# Nanobody mutations against an aconitase X swivel domain

A glutamine on one strand of the target is met by all three binding loops (CDRs) of the starting nanobody. The target is an aconitase X swivel domain-containing protein from Phyllobacteriaceae. All structures and outcomes here are model predictions, plausible but unverified by experiment.

Target sequence: MTPSDVRTTGVDVLVPGQCCGKPMQIEPLSFWGGFDSSDGRVIDRFHPAHTISLTGHILFMAHARGSSSGASVLAEAIRLRTAPAAFCLLQRDAIIAIGAMVAQRLYALPCPVLVFRDADRWSDLATQNRLRIDATPDGVDIEA

Starting nanobody: EVQLVESGGGLVQAGGSLRLSCVASGIDISKYAMAWYRQPPGNERDWVATIWQDIKNPADSVKGRFTVSRDNAKNTLYLQMNSLEPEDTATYYCWDNFNNIWGQGTLVTVSS

The predicted pose of the binder on its target:
């Protein structure tokens, strides 16, 4: 029997939800101008992940870049099913949180947004082959 | 082990109705996003509808005709399909978002 209720400490839940996916760590990205919601790819030509698809990945990014317009790009990506499955951040980000929160309620597709206080734990999870995230307003369980 | 078993497919005339069922085991479907997809002959799987909590989101191509629902006591996901058209012909799959598990599919054929 595998314990199903292991709480991960030191993680704040900005947007609840459940998902699974392969983690992918990238440098900070602006969704406005740097991401194409129609195919889920990084289009910022100077970003190290240029042309890489973020679709379905649990995205590890220390913080986002760019303007409030990034929220609408993320919401459209969730609508189109091209968005990352989840966001694991090191800093609170209202733009990512608002985009995910509004879109998941409109389109019935969870997109949890987490903020880690421990950068070592964050980095370790980013190297796993697959994660499952079960985030509620009270806390989060993350399984590798 | 999570398992999803679809049923209710068959041959139906255009304009008809059909209800698909997906019985889940090993997971409480009331907690997680569940979806229907379909794979038309010779094509990739297309999203049809998702249900999460009390929110339902049908794809534009089926909006107004198809309704996703669930019965939590039976741990069963449903797809009510009305006003069927020949282009709805496909194998229909249910999907568990949390575990990324698919059923085996049920074939729906809509004749003109």
């Amino acid at each position: 029997m595998t314990p199903s209720d292991v709480r991960t400490t030191g993680v704040d839940v900005l947007v609840p939800g459940q998902c699974c996916g392969k983690p992918m760590q990238i440098e900070p990205l602006s969704f406005w101008g740097g991401f194409d919601s129609s195919d889920g790819r990084v289009i910022d030509r100077f970003h190290p992940a240029h042309t890489i698809s973020l679709t379905g990945h649990i995205l590890f990014m220390a913080h986002a870049r760019g303007s409030s317009s990034g929220a609408s790009v993320l919401a459209e990506a969730i609508r189109l099913r091209t968005a990352p499955a989840a966001f694991c951040l090191l800093q609170r980000d209202a733009i990512i949180a608002i985009g995910a929160m509004v879109a998941q309620r409109l389109y019935a597709l969870p997109c949890p947004v987490l903020v880690f206080r421990d950068a070592d734990r964050w980095s370790d999870l980013a190297t796993q082959n697959r994660l499952r995230i079960d985030a509620t307003p009270d806390g989060v369980d993350i399984e590798a | 082990e999570v398992q999803l078993v679809e049923s209710g497919g068959g041959l139906v005339q255009a304009g008809g109705s059909l209800r698909l069922s997906c019985v889940a085991s090993g997971i409480d479907i009331s907690k997680y996003a569940m979806a229907w997809y379909r794979q038309p002959p010779g094509n990739e799987r297309d999203w049809v509808a998702t249900i999460w909590q009390d929110i339902k989101n049908p794809a534009d191509s089926v909006k107004g005709r198809f309704t996703v629902s669930r019965d939590n006591a039976k741990n069963t996901l449903y797809l009510q399909m009305n006003s069927l058209e020949p282009e709805d012909t496909a194998t229909y799959y249910c999907w568990d978002n949390f575990n990324n598990i698919w059923g085996q599919g049920t074939l729906v054929t809509v004749s003109s």

Numbering is sequential along each chain and follows no antibody scheme. The glutamine is the target's Gln18. Every mutation is in the binder, and each mutant is built on and compared with the baseline, the best design so far.

## Asn55, Pro97, Met98 and Asp99

With asparagine in place of Ile55, proline in place of Asn97, methionine in place of Phe98 and aspartate in place of Asn99, the binder is predicted to bind far worse. No reliable pose emerges. In the baseline, CDR3's Asn97 hydrogen-bonds to the target's Gln18 backbone, and Asn99 to its Arg130 and Arg132. Proline cannot donate a hydrogen bond, though any of the mutations could be responsible.

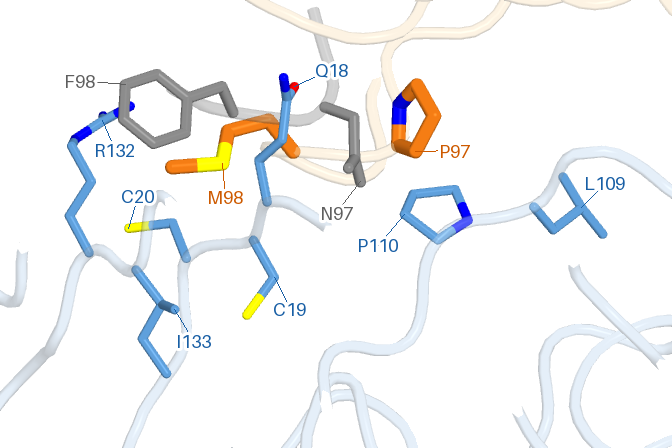
Methionine in place of Phe98 and proline in place of Asn97 near target Gln18 and Arg132, with old side chains gray, new ones orange and target residues blue. Dashes in these pictures mark polar contacts in a single prediction; some don't hold up in repeat predictions, and the text doesn't count them.

## Ser57 and Val100

Predicted affinity with serine in place of Asn57 and valine in place of Asn100 turns out much lower, and the placement is uncertain. CDR2's Asn57 lies against the target's Tyr107 and hydrogen-bonds to its backbone, whereas Asn100 only grazes target Cys20. Disturbing the closer contact may matter more, but the effects are not separated.

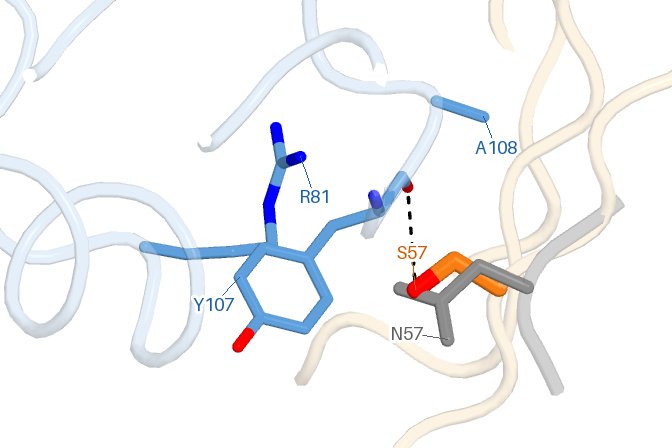
Serine in place of Asn57 near target Tyr107 and Ala108.

## Gln55 and Ala57

Judged against the baseline, glutamine in place of Ile55 and alanine in place of Asn57 confer diminished predicted binding. Isoleucine rests against the target's Arg105 and Ala108, while glutamine only brushes its Gln104 and Ala108. Alanine still touches target Tyr107, and binder Thr50 takes over the backbone hydrogen bond. Binder Trp47 moves from target Arg81 to Arg79 and Tyr107. Looser packing at position 55 may contribute in this pose.

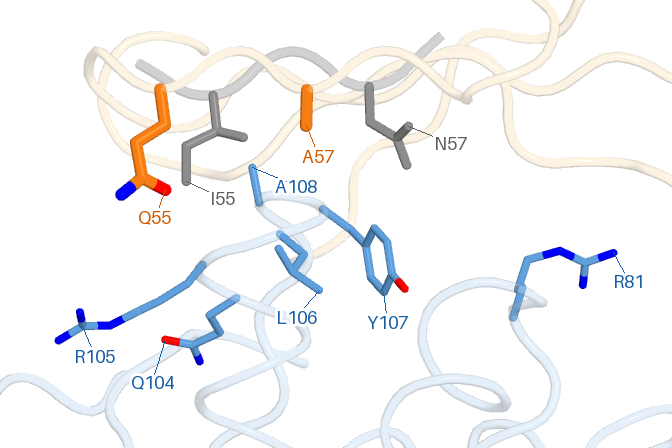
Glutamine in place of Ile55 and alanine in place of Asn57 beside target Gln104 to Ala108.

## Asn32, Tyr55, Asp57 and Arg98

With asparagine in place of Tyr32, tyrosine in place of Ile55, aspartate in place of Asn57 and arginine in place of Phe98, the binder is expected to bind far worse. It finds no dependable pose. Both aromatic rings replaced here lie against the target's Gln18, and a positive charge at 98 may sit poorly beside its Arg132.

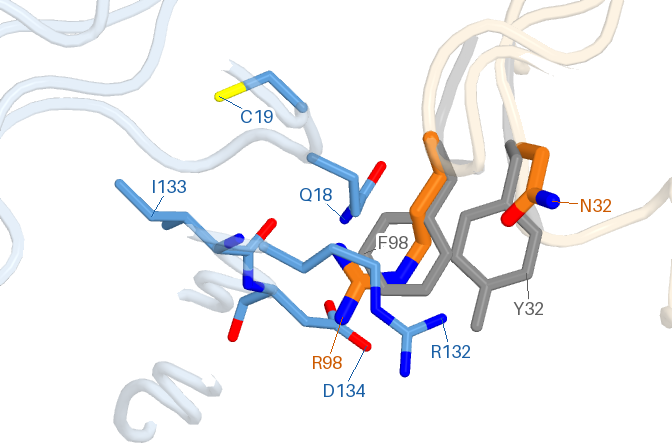
Arginine in place of Phe98 and asparagine in place of Tyr32, overlaid on the baseline pose near target Gln18 and Arg132.

## Arg31 and Tyr98

Computed affinity with arginine in place of Lys31 and tyrosine in place of Phe98 turns out higher. In CDR1, lysine only skims the target's Gln18, whereas arginine forms a salt bridge with its Asp134. Tyrosine keeps phenylalanine's contacts with target Gln18, Arg132 and Asp134 and adds Cys19. Either gain could help, and this mutant becomes the baseline.

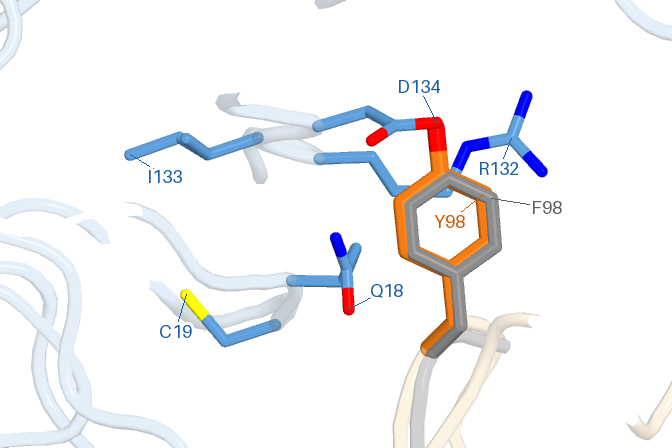
Tyrosine in place of Phe98 near target Gln18, Cys19, Arg132 and Asp134.

## Trp32, Asp55, Asp57 and Val99

Against the new baseline, tryptophan in place of Tyr32, aspartate in place of both Ile55 and Asn57, and valine in place of Asn99 confer greatly diminished predicted binding. The pose is unresolved. The mutations remove side chains that hydrogen-bond to the target's Asp134, Tyr107 and Arg132. The aspartates may also be costly to bury beside its nonpolar Ala108.

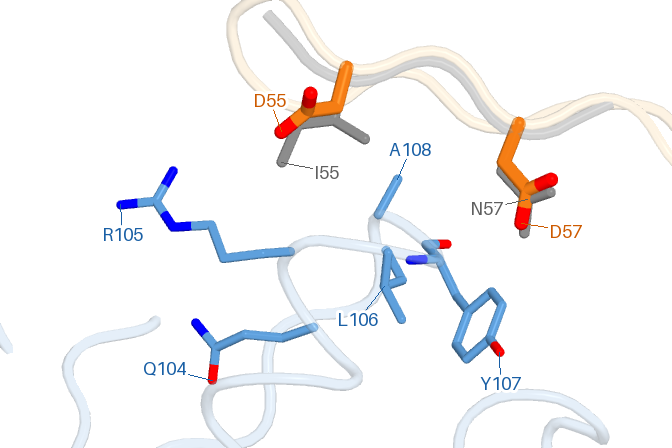
Aspartate in place of Ile55 and Asn57, overlaid on the baseline pose beside target Arg105, Tyr107 and Ala108.

## Leu33 and Met57

With leucine in place of Ala33 and methionine in place of Asn57, the modelled binder binds far worse and has no settled orientation. Ala33 sits directly against the target's Pro110, so leucine may lack room. Methionine is longer than asparagine and cannot reproduce its hydrogen bond to target Tyr107.

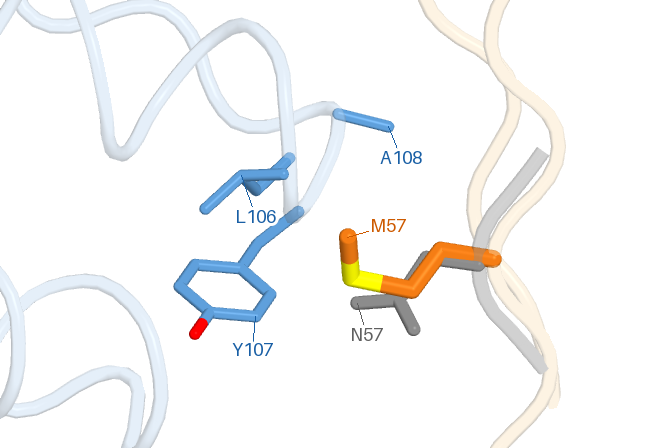
Methionine in place of Asn57, overlaid on the baseline pose near target Tyr107.

## Tyr52 and Thr56

Predicted affinity with tyrosine in place of Trp52 and threonine in place of Lys56 turns out higher. Like tryptophan, tyrosine hydrogen-bonds to the target's Gln18 and lies against its Gln104, Ala108 and Pro110. Threonine lightly touches target Ala108, where lysine has no lasting contact. These small differences do not explain the gain. Both mutations enter the baseline.

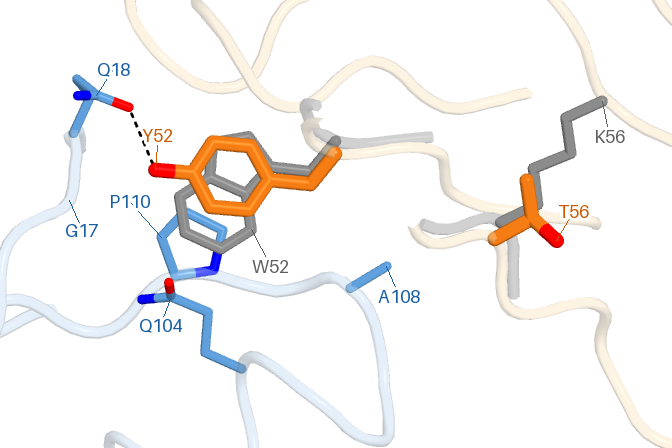
Tyrosine in place of Trp52 and threonine in place of Lys56 near target Gln18, Ala108 and Pro110.

## Lys31, Met32, Gln57 and Val100

Judged against this baseline, lysine in place of Arg31, methionine in place of Tyr32, glutamine in place of Asn57 and valine in place of Asn100 confer much weaker predicted binding. No trustworthy pose results. Arg31 and Asn100 touch the target only lightly here, so likelier causes are the lost ring beside its Gln18 or the longer amide beside its Tyr107.

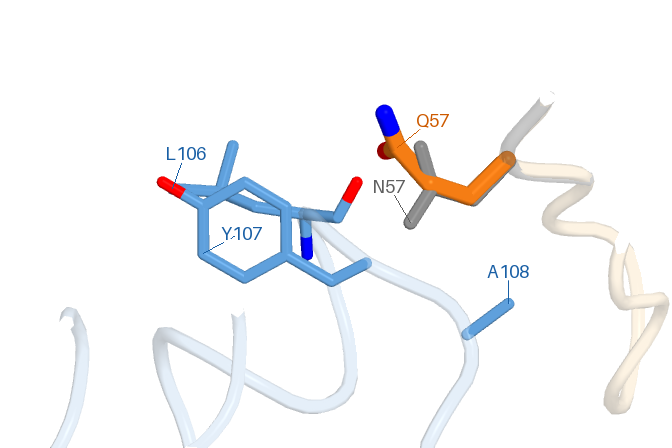
Glutamine in place of Asn57, overlaid on the baseline pose near target Tyr107.

## Phe56 and Ala97

With phenylalanine in place of Thr56 and alanine in place of Asn97, the binder is predicted to bind far worse, without a credible pose. Alanine lacks the amide that bonds to the target's Gln18 backbone, and phenylalanine adds bulk near its Ala108. Either could be the cause.

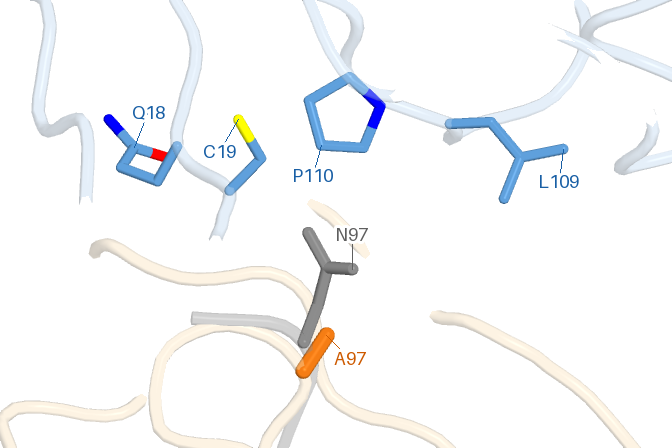
Alanine in place of Asn97 near target Gln18 and Pro110.

## Ser32 and Leu54

Expected affinity with serine in place of Tyr32 and leucine in place of Asp54 turns out lower. Serine hardly reaches the target's Gln18, which tyrosine covers. Leucine gives up aspartate's salt bridge with target Arg105 and makes no stable contact. Both losses plausibly contribute.

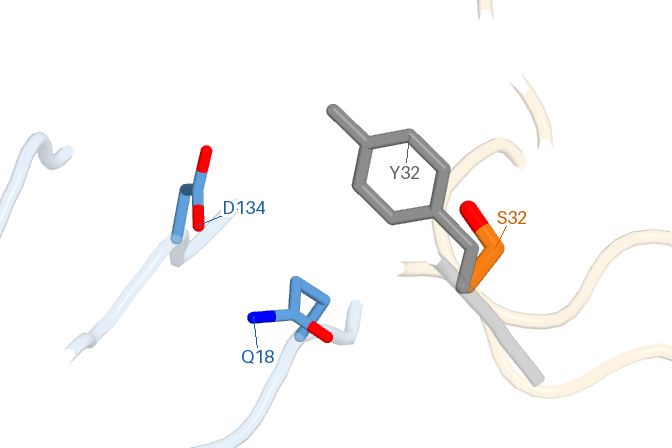
Serine in place of Tyr32 near target Gln18 and Asp134.

## Leu52, Ala56, Ala97 and Gly99

Relative to the baseline, leucine in place of Tyr52, alanine in place of both Thr56 and Asn97, and glycine in place of Asn99 confer sharply diminished predicted binding. The binder cannot be placed reliably. Side-chain hydrogen bonds to the target's Gln18 and Arg132 are no longer possible, and glycine may loosen CDR3.

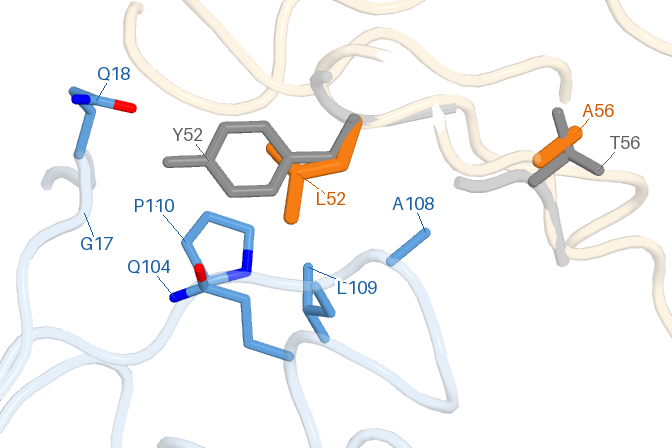
Leucine in place of Tyr52 and alanine in place of Thr56, overlaid on the baseline pose near target Gln18, Ala108 and Pro110.

## Gln55, Ala57, Tyr58 and Ser100

With glutamine in place of Ile55, alanine in place of Asn57, tyrosine in place of Pro58 and serine in place of Asn100, the binder is predicted to bind better. The pose shifts. Glutamine hydrogen-bonds to the target's Gln104 and to its backbone at Gln104 and Arg105, near the end of a helix, while alanine stays against target Tyr107. In the binder's framework, Tyr37 engages target Arg79 and Arg81, and Asp46 forms a salt bridge with that Arg79. Binder Trp47 leaves target Arg81, and binder Tyr52 leaves target Gln104 and Ala108.

Neither Tyr58 nor Ser100 keeps a target contact. Since Gln55 with Ala57 fares worse in the starting design, the pair seems to depend on these neighbors or on the mutations already adopted. Removing proline may let CDR2 settle differently. All four mutations are carried forward.

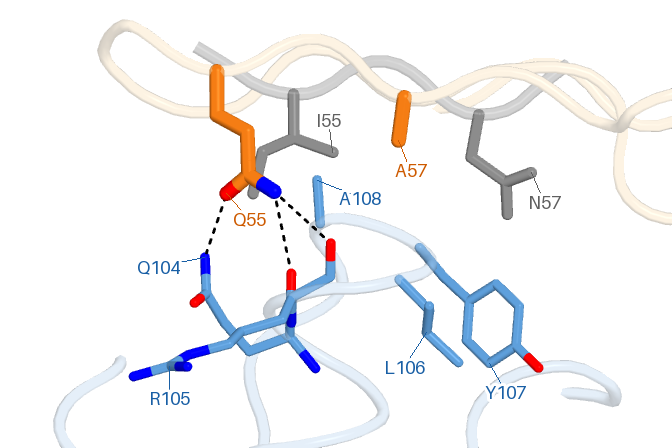
Glutamine in place of Ile55 and alanine in place of Asn57 beside target Gln104, Arg105 and Tyr107.

## Asp55 and Arg98

Computed affinity with aspartate in place of Gln55 and arginine in place of Tyr98 turns out much lower. The shorter aspartate, unable to donate hydrogen bonds, loses hold of the target's helix. Arginine retains tyrosine's contacts with target Gln18 to Cys20, including a backbone pairing with Cys20, but approaches the positive charge of target Arg132. Repulsion probably compounds the lost bonds.

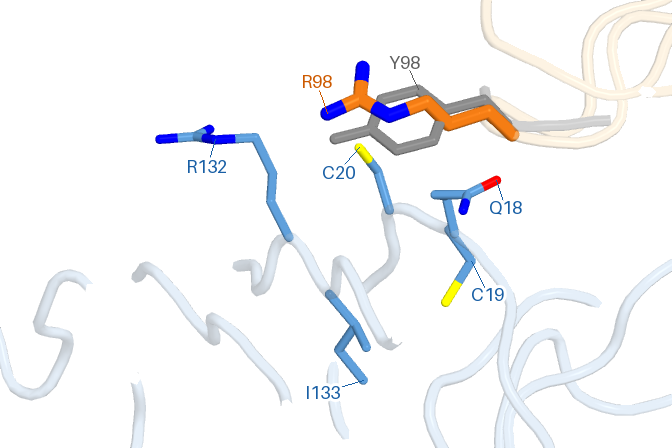
Arginine in place of Tyr98 near target Gln18, Cys20 and Arg132.

## Trp31, His52, Leu55 and Glu97

Judged against the baseline, tryptophan in place of Arg31, histidine in place of Tyr52, leucine in place of Gln55 and glutamate in place of Asn97 confer far weaker predicted binding. The pose is indeterminate. Tryptophan cannot form the salt bridge to target Asp134, nor leucine the hydrogen bonds to the helix. Glutamate is likely a poor substitute for Asn97, which now bonds to the target's Pro110 backbone.

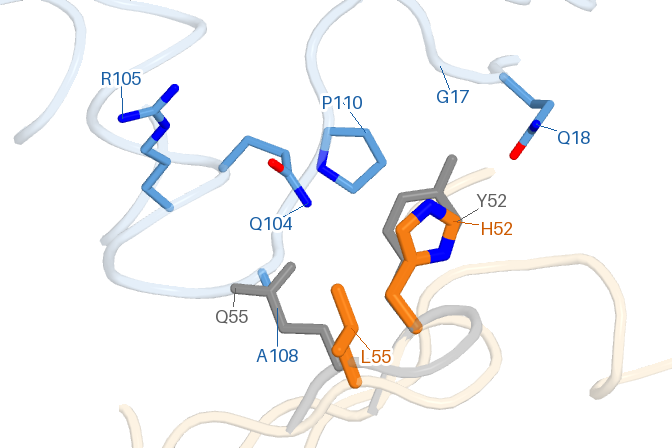
Histidine in place of Tyr52 and leucine in place of Gln55, overlaid on the baseline pose near target Gln18, Gln104 and Arg105.

## Tyr33 and Ile57

With tyrosine in place of Ala33 and isoleucine in place of Ala57, the binder is expected to bind far worse. Tyrosine touches the target's Ala108 as well as Pro110, and isoleucine trades target Tyr107 for Ala108. Elsewhere, binder Arg31 loses its salt bridge and binder Tyr52 its hydrogen bond to target Gln18. The added bulk seems to lever these polar contacts apart.

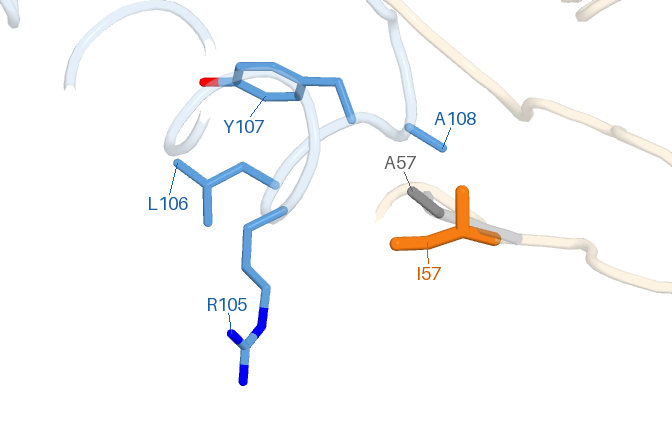
Isoleucine in place of Ala57 near target Tyr107 and Ala108.

## Ile50 and Asn55

Predicted affinity with isoleucine in place of Thr50 and asparagine in place of Gln55 turns out much lower. Isoleucine still meets the target's Ala108 and Leu109 but lacks the hydroxyl that bonds to its Tyr107 backbone. Asparagine touches target Arg105 and Ala108 without glutamine's hydrogen bonds, perhaps being too short. Binder Tyr37 and Asp46 lose the target's arginines, and new contacts from binder Tyr32, Trp47 and Tyr52 apparently do not compensate.

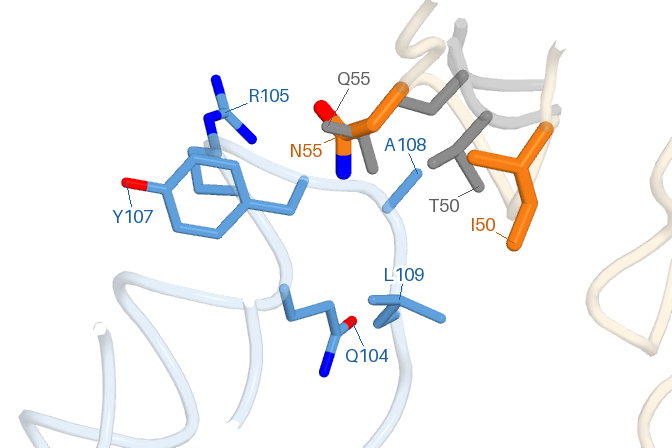
Isoleucine in place of Thr50 and asparagine in place of Gln55 near target Gln104, Tyr107 and Ala108.

## Leu32, Ser50, Val52 and Glu55

Against the baseline, leucine in place of Tyr32, serine in place of Thr50, valine in place of Tyr52 and glutamate in place of Gln55 confer greatly diminished predicted binding. No convincing pose appears. Both rings replaced here contact the target's Gln18, and glutamate, despite matching glutamine's length, cannot donate hydrogen bonds to its helix backbone.

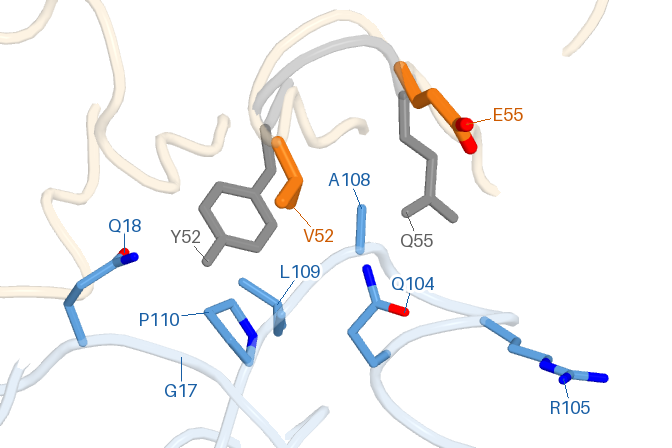
Valine in place of Tyr52 and glutamate in place of Gln55, overlaid on the baseline pose near target Gln18, Gln104 and Pro110.

## The resulting design and the target's preferences

The best design carries Arg31, Tyr52, Gln55, Thr56, Ala57, Tyr58, Tyr98 and Ser100. It is predicted to bind far better than the start, with a confidently modelled interface.

Final nanobody: EVQLVESGGGLVQAGGSLRLSCVASGIDISRYAMAWYRQPPGNERDWVATIYQDQTAYADSVKGRFTVSRDNAKNTLYLQMNSLEPEDTATYYCWDNYNSIWGQGTLVTVSS

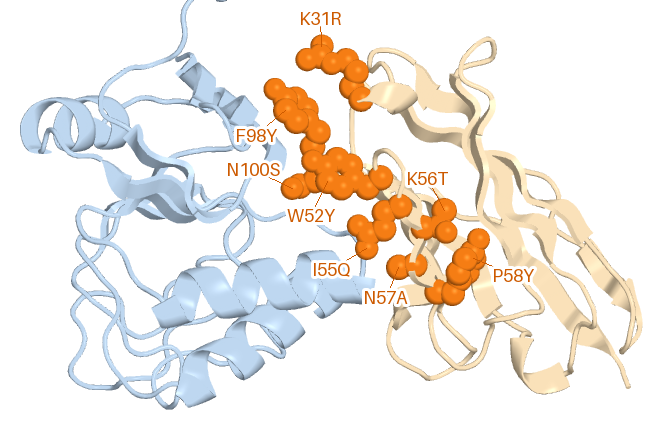
The final complex, with the target pale blue, the binder pale orange and side chains that differ from the start as orange spheres.

Because no mutation is tested alone, the preferences are inferred. The predictions favor aromatic residues at binder positions 32, 52 and 98 around the target's Gln18, with Arg31 opposite its Asp134. They favor hydrogen bonds to the target's backbone from binder Thr50, Asn97 and, in the shifted pose, Gln55. Small side chains suit binder positions 33 and 57, against target Pro110 and Tyr107. The framework also contributes: binder Tyr37 and Asp46 hold target Arg79, while binder Trp95 and Trp102 lie against target Arg81.

The predictions argue against bulk at binder positions 33 and 57, acidic residues at 55, a positive charge at 98 beside target Arg132, and removal of the rings around target Gln18 or the amide at binder position 97.